Researcher: The surface this nanobody covers on 7-alpha-hydroxysteroid dehydrogenase, from Enterobacteriaceae, takes in the N-terminal loop, a strand and neighbouring helices.

The target sequence is MFNSDNLRLDGKCAIITGAGAGIGKEIAITFATAGASVVVSDINADAANHVVDEIQQLGGQAFACRCDITSEQETLCTGRLCRQ

The starting nanobody is EVQLVESGGGLVKPGGSLRLSCAASGFTFSPVVEFWFRQAPGKEREFVSAILEHGSTNYADSVKGRFTISRDNAKNSLYLQMNSLRAEDTAVYYCVTVLDEGGTLTAYWGQGTLVTVSS

Here is the predicted structure of the unmutated complex.
């Protein structure tokens, strides 16, 4: 279990690709627990939305973005969400 | 481009030791934090250890006193010394590097290295 007592990311924003499942999901949850705003980026929009819901239930802040990493337009979209 | 390559995994008997390495390339500045995660067969991925930019370390309770995380900034490499290994340490181990790129944090990870602890 990750303990965030000595890792604080308050005021930071993180873009995590492949974050709908696997190690990307665990990184996204860890960052949100440490106080970051997290853009959960995944080609599978449903998976990304579920991770956002989990983060929000933990009191964190997250946004979902369906992102095909081969699409320049969708990749640029994730950067815009971080600046909100 | 940032790349991470884990190595050092293998088969070891209970009570043995292994040292995992993670060679990073594509950046020359200190990461904000680096991690080791692992995934055992049939289990979700779990946190193992973290090292912060200033050298502070964090460990999962299950590995405290047995595992030591360290970083060599000159070689841009992350290490995990694993001692007193147990069967429950069997997993694929992943290194993760987090960079602050213009105010946005980006995480990078490798493909993992398999550690098997068995008689």

How do the two meet?

Modeller: The binder's CDR3 pairs with the strand at target Cys13 and Ile15, its framework covers helix residues Ile23 and Ile27, and CDR2 meets the N-terminal loop. Numbering is sequential along each chain, with no antibody scheme. Every structure and binding outcome here comes from calculation rather than experiment.

Researcher: The first candidate has threonine in place of binder Val33 and tyrosine in place of Asp100. Val33 has no steady target contact, while Asp100 forms a salt bridge with target Lys12. What happens?

Modeller: The pair is predicted to be harmful, so the starting design remains the current lead. No reliable bound arrangement emerges. Losing the charge opposite Lys12 may matter, but the two effects cannot be separated.

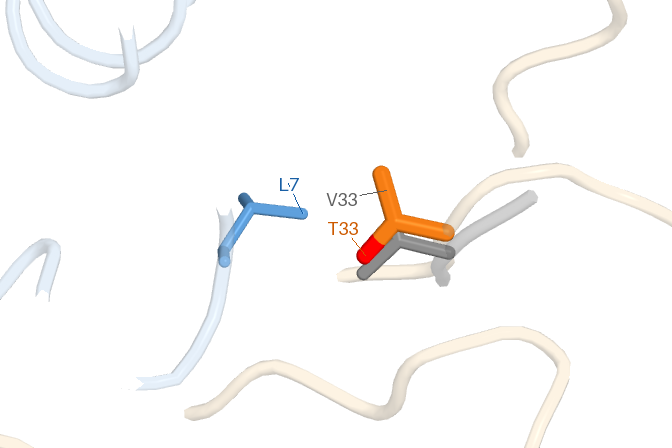
Threonine in place of binder Val33 near target Leu7, with the old side chain gray, the new one orange and the target blue. These views use one predicted model apiece and draw its polar contacts as dashes; the text goes by what most predictions agree on, which may be fewer bonds.

Researcher: What about isoleucine in place of Thr104, a CDR3 residue resting against target Ile15?

Modeller: This candidate is expected to be a stronger binder and becomes the current lead. Ile104 keeps the Ile15 contact and also reaches target Cys82, although binder Phe35 leaves target Phe2. A larger, wholly nonpolar side chain probably suits this hydrophobic patch better than threonine with its hydroxyl.

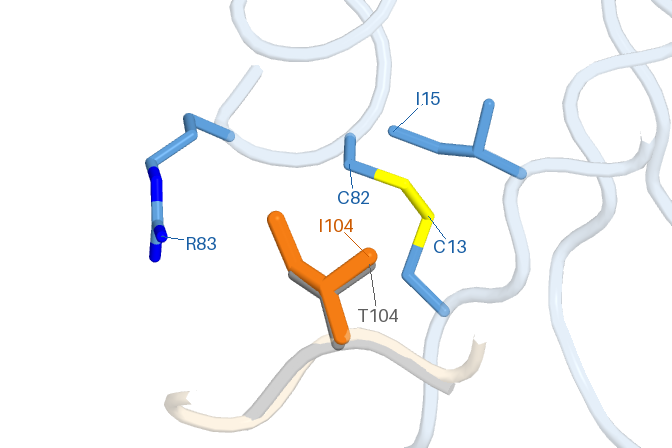
Isoleucine in place of binder Thr104, with target Cys13, Ile15, Cys82 and Arg83.

Researcher: Next door, binder Leu105 lies against target Leu9, Lys12, Cys13, Ala14 and Phe31, and its backbone hydrogen-bonds to Cys13 and Ile15. How does valine in place of Leu105 fare?

Modeller: It is predicted to be harmless, without improving on the current lead, so leucine stays. Valine loses the packing against Leu9 and Cys13 but keeps the rest, including the backbone bonds. A smaller aliphatic residue seems enough to support the strand pairing.

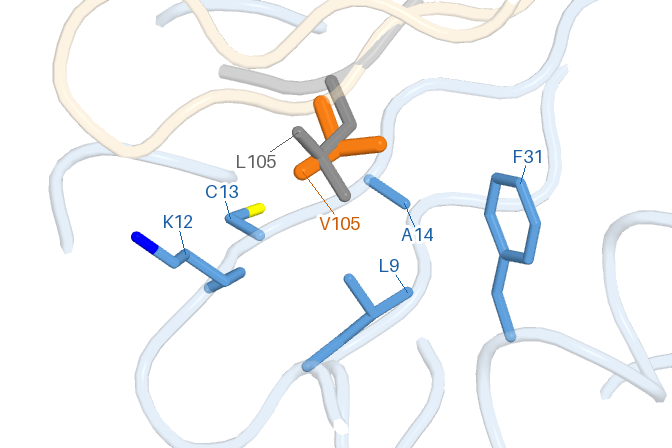
Valine in place of binder Leu105, among target Leu9, Lys12, Cys13, Ala14 and Phe31.

Researcher: Take tryptophan in place of that same Leu105, together with threonine in place of Gly103, which only grazes target Cys13. What follows?

Modeller: That is expected to be a much weaker binder, and its position on the target is uncertain. The indole may be too bulky for leucine's space, or threonine may hinder the CDR3 bend. Either or both could be responsible.

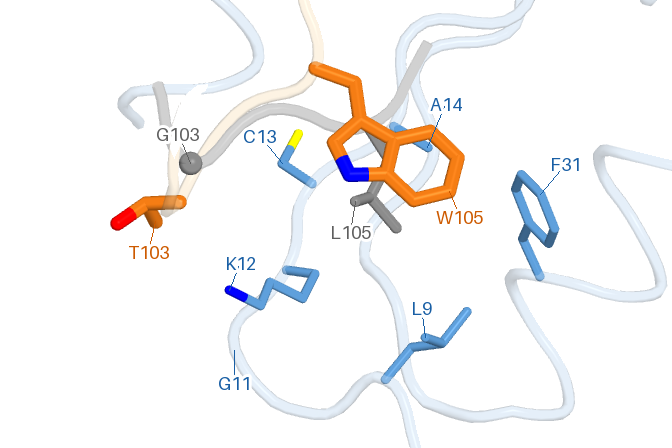
Tryptophan in place of binder Leu105 and threonine in place of Gly103, near target Leu9, Lys12, Cys13 and Phe31.

Researcher: And isoleucine in place of Gly103 alone, at that glancing contact with target Cys13?

Modeller: The replacement is predicted to be harmful. There is no dependable complex to inspect, but glycine allows backbone angles that a branched residue resists, and the loop may need that freedom.

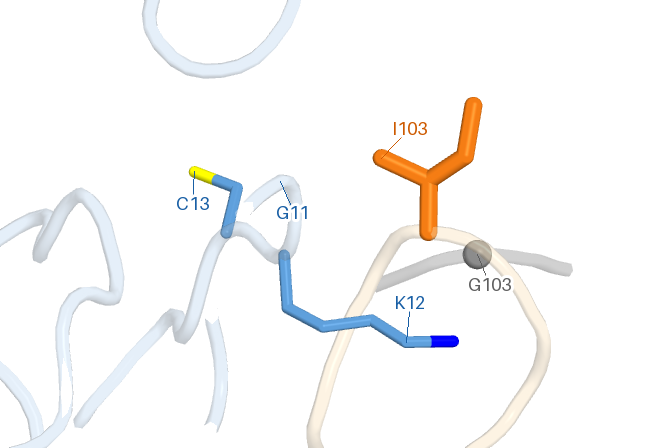
Isoleucine in place of binder Gly103, beside target Gly11, Lys12 and Cys13.

Researcher: Earlier in CDR3, Val98 touches target Phe31. What does leucine in place of Val98 do?

Modeller: It is expected to make a weaker binder, with no well-defined fit to the target. Both residues are hydrophobic, so shape is the likelier cause: leucine reaches farther and may crowd a space that accommodates valine.

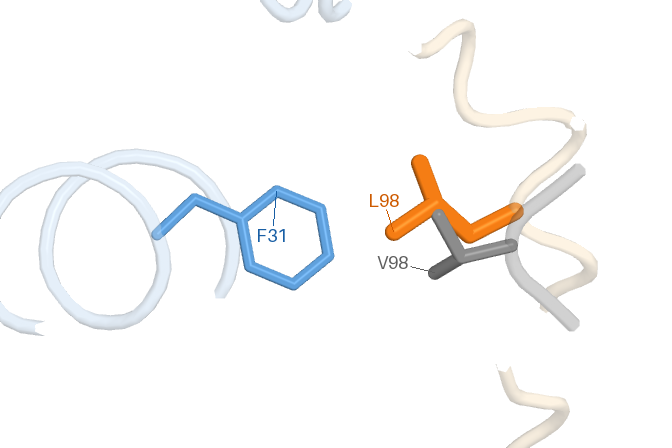
Leucine in place of binder Val98, next to target Phe31.

Researcher: Ala107, also in CDR3, sits against Ile27 on the target helix. How about glutamine in place of Ala107?

Modeller: This is expected to be a much stronger binder, and it becomes the current lead, carrying Ile104 along. Gln107 still touches only Ile27. Elsewhere, binder Val33, Phe35 and Phe47 gain contacts with target Phe31, Phe2 and Met1 respectively, while some packing on target Gly22, Ile23 and Thr30 goes. The longer side chain may fill space that alanine leaves empty, though the contacts do not fully explain so large a gain.

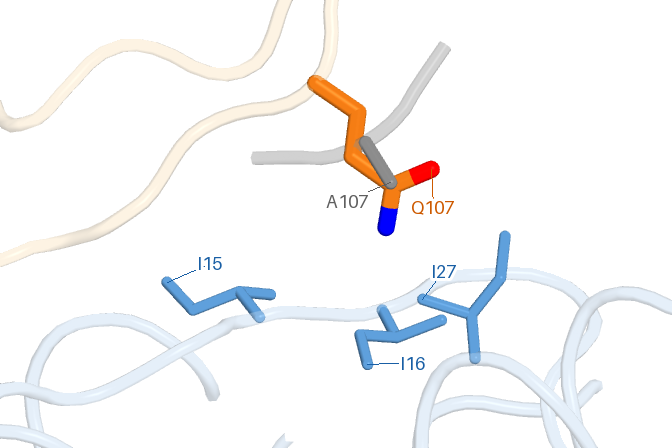
Glutamine in place of binder Ala107, with target Ile15, Ile16 and Ile27.

Researcher: Another candidate has tyrosine in place of Leu52, which meets target Asn6 and Leu7 from CDR2, and leucine in place of Gln107, against target Ile27. How does it compare?

Modeller: Together the replacements are predicted to be helpful, and both pass into the current lead. Tyr52 keeps the same partners, while Leu107 touches target Phe31 as well as Ile27. Binder Val33 and Ala50 lose their contacts with target Phe31 and Phe2. Leucine plausibly suits the nonpolar helix face, and tyrosine offers the loop a broad ring, but neither can be credited separately.

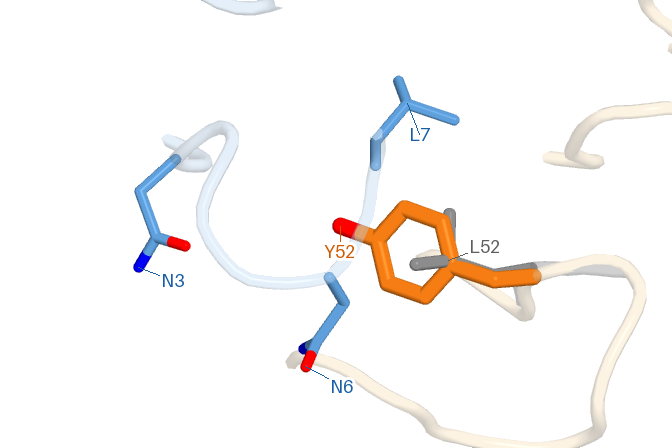
Tyrosine in place of binder Leu52, near target Asn3, Asn6 and Leu7.

Researcher: What of asparagine in place of Tyr52 with tryptophan in place of Val98? The old residues touch target Asn6 and Leu7, and target Phe31, respectively.

Modeller: The combination is predicted to be very harmful, and the binder cannot be placed reliably. Tryptophan may overfill position 98, consistent with the leucine result there, while asparagine may cover the target loop poorly. Their shares are unknown.

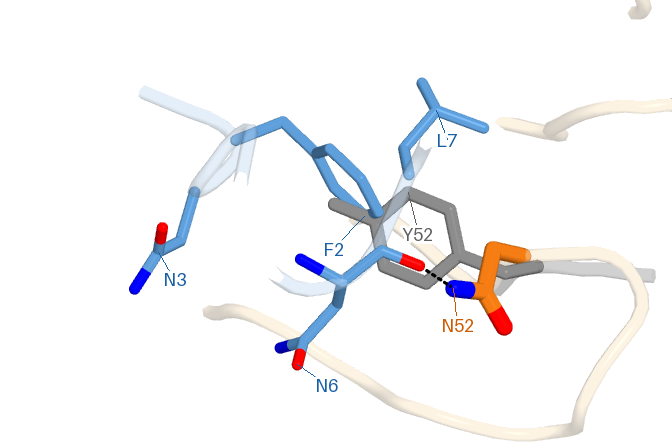
Asparagine in place of binder Tyr52, near target Phe2, Asn3, Asn6 and Leu7.

Researcher: Binder Asp100 both lies against target Lys12 and pairs with its charge. What happens with tryptophan in place of Asp100?

Modeller: A weaker binder is expected. Tryptophan still touches Lys12, but the salt bridge disappears, as does the backbone hydrogen bond between binder Gly103 and target Cys13. Bulk apparently cannot substitute for the negative charge, which may also help position the loop.

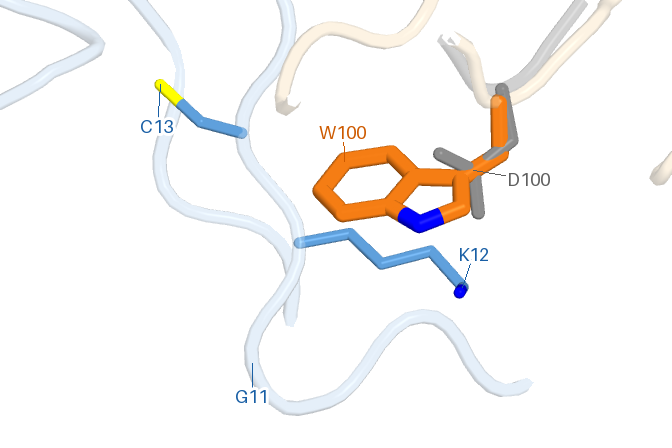
Tryptophan in place of binder Asp100, beside target Gly11, Lys12 and Cys13.

Researcher: In the current lead, Leu105 touches target Leu9, Lys12, Cys13 and Ala14 and pairs with the strand. What about isoleucine in place of Leu105?

Modeller: It is predicted to be harmless, with binding about level, and leucine is retained. Isoleucine preserves those contacts and backbone bonds and adds target Phe31, while binder Tyr52 gains a hydrogen bond to the backbone of target Asn3. As with valine, the exact aliphatic shape seems unimportant.

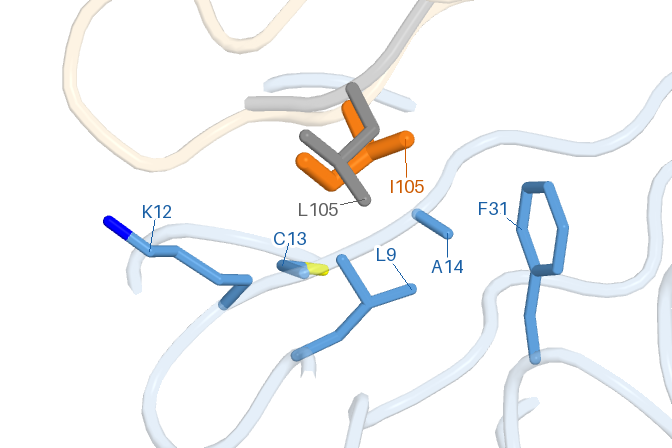
Isoleucine in place of binder Leu105, among target Leu9, Lys12, Cys13, Ala14 and Phe31.

Researcher: And aspartate in place of Leu105, among those same neighbours?

Modeller: That candidate is expected to be a far weaker binder, with no trustworthy bound structure. Although target Lys12 is close, the site is largely nonpolar. Stripping water from a carboxylate to bury it there is probably costly.

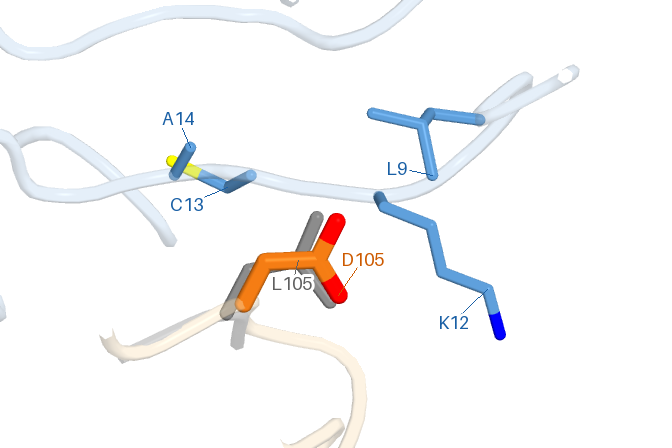
Aspartate in place of binder Leu105, laid onto the earlier design's pose with target Leu9, Lys12, Cys13 and Ala14.

Researcher: Over in CDR2, His54 just brushes target Asn6. How does threonine in place of His54 do?

Modeller: The replacement is predicted to be harmless but brings no gain, so histidine stays. Threonine makes no steady target contact, which suggests that this peripheral position contributes little.

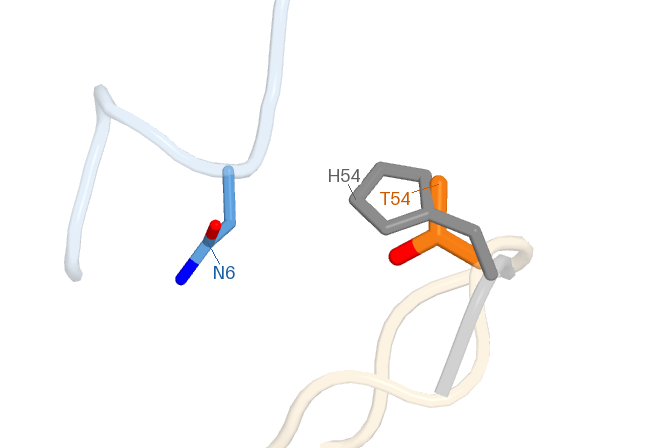
Threonine in place of binder His54, near target Asn6.

Researcher: Binder Leu107 rests on target Ile27 and Phe31. What is the effect of glycine in place of Leu107?

Modeller: It is predicted to be very harmful. Glycine has no lasting contact with the target, and binder Ile104 also loses target Ile15. Removing the side chain probably leaves a gap and loosens CDR3, which fits the advantage of glutamine over alanine here.

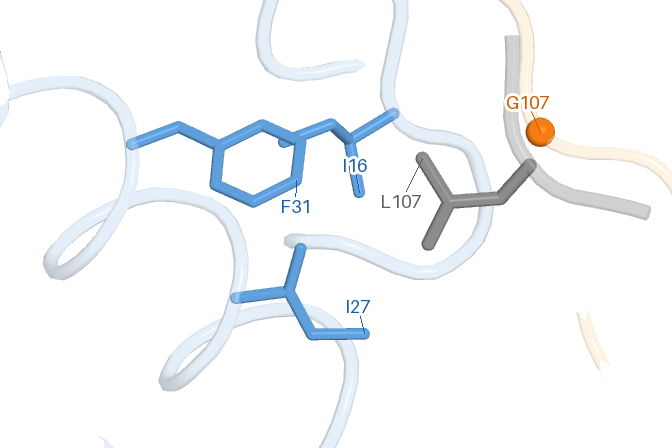
Glycine in place of binder Leu107, with target Ile16, Ile27 and Phe31.

Researcher: Asn58 in CDR2 now only skims target Phe2 and Asn3. What about isoleucine in place of Asn58?

Modeller: This is expected to be about as strong a binder, and the current lead stands. Isoleucine settles against both residues, and binder Tyr52 and His54 gain hydrogen bonds to the target backbone at Asn3 and Asn6. The added contacts bring no clear predicted benefit, perhaps because an exposed loop interacts just as well with water.

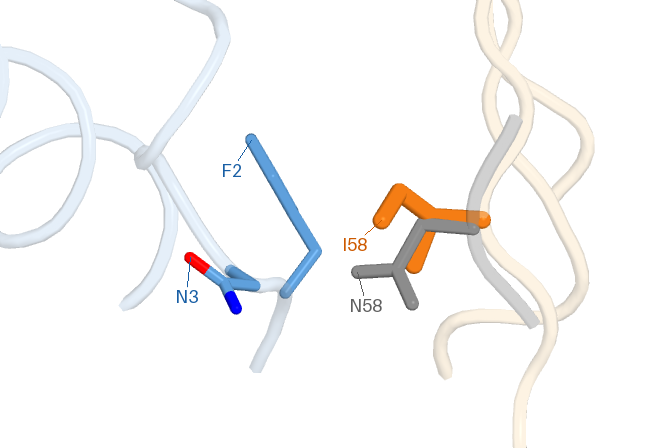
Isoleucine in place of binder Asn58, beside target Phe2 and Asn3.

Researcher: Consider arginine in place of Tyr52 with leucine in place of Gly103. Tyr52 touches target Asn6 and Leu7, and Gly103 shares a backbone hydrogen bond with target Cys13. What results?

Modeller: A much weaker binder is expected. Arg52 keeps both partners and hydrogen-bonds to the Asn6 backbone, Leu103 keeps the Cys13 bond, and binder Leu107 reaches target Ile16. However, binder Leu105 loses its backbone bond to target Ile15. A side chain at 103 may distort the strand pairing, in keeping with the other replacements there, but arginine could also contribute.

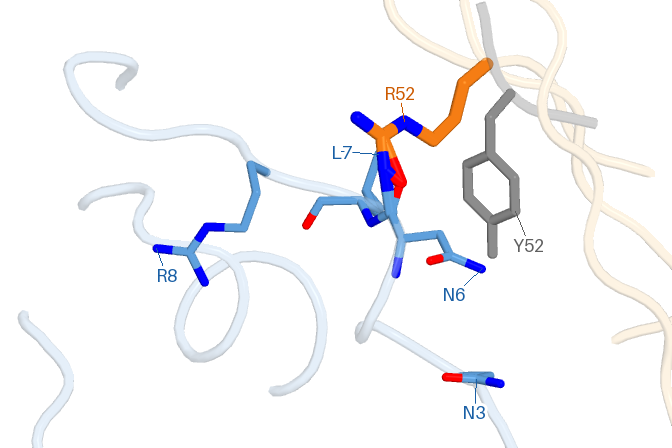
Arginine in place of binder Tyr52, near target Asn3, Asn6, Leu7 and Arg8.

Researcher: Binder Ile104 contacts target Ile15 and Cys82. How does tryptophan in place of Ile104 fare?

Modeller: It is predicted to be harmful. Tryptophan keeps those partners and adds target Cys13 and Ala14, but the backbone bond from binder Leu105 to target Ile15 is lost. Binder Phe35 and Arg45 also leave target Phe31 and Ile23. The large ring seems to gain local contact by displacing the surrounding interface.

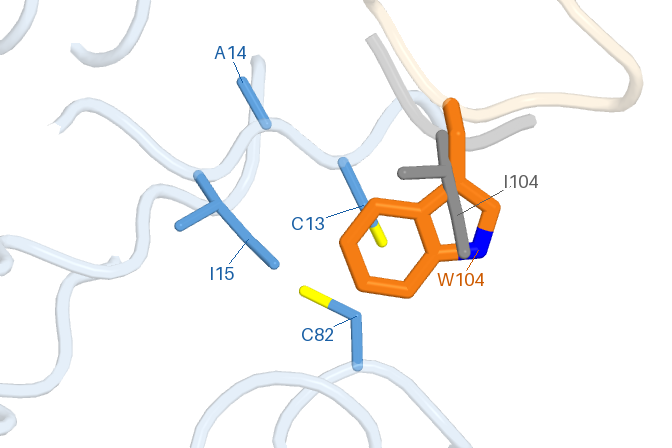
Tryptophan in place of binder Ile104, with target Cys13, Ala14, Ile15 and Cys82.

Researcher: Which candidate ranks highest overall?

Modeller: The one with tyrosine in place of Leu52, isoleucine in place of Thr104 and leucine in place of Ala107. It is expected to be a much stronger binder than the start, and its interface is modelled with confidence.

Its sequence is EVQLVESGGGLVKPGGSLRLSCAASGFTFSPVVEFWFRQAPGKEREFVSAIYEHGSTNYADSVKGRFTISRDNAKNSLYLQMNSLRAEDTAVYYCVTVLDEGGILTLYWGQGTLVTVSS

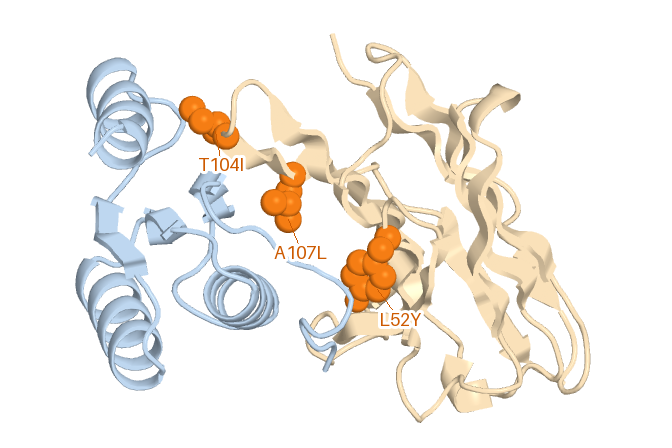
The whole final complex, with the target pale blue, the binder pale orange and the side chains that differ from the start as orange spheres.

Researcher: So what does this target want from a binder?

Modeller: The predictions favor a CDR3 whose backbone pairs with target Cys13 and Ile15, flanked by well-fitted nonpolar side chains. That means isoleucine at binder position 104 against target Ile15 and Cys82, and leucine, isoleucine or valine at 105. Position 107 needs reach toward target Ile27: glutamine does far better than alanine, and leucine far better than glycine. Compact Val98 suits target Phe31, Asp100 supplies the charge for target Lys12, and 103 does best as glycine.

Around that core, binder Phe35, Phe37, Arg45 and Phe47 cover the helix and N-terminus, though no candidate varies them. Tyr52 lies on target Asn6 and Leu7, with its own contribution unresolved, while binder positions 54 and 58 appear tolerant.

The predictions disfavor aspartate at 105, removing the side chain at 107, losing the charge at 100, adding a side chain at 103, enlarging 98 and placing tryptophan at 104. They favor preserving the strand pairing over adding contacts that disturb it.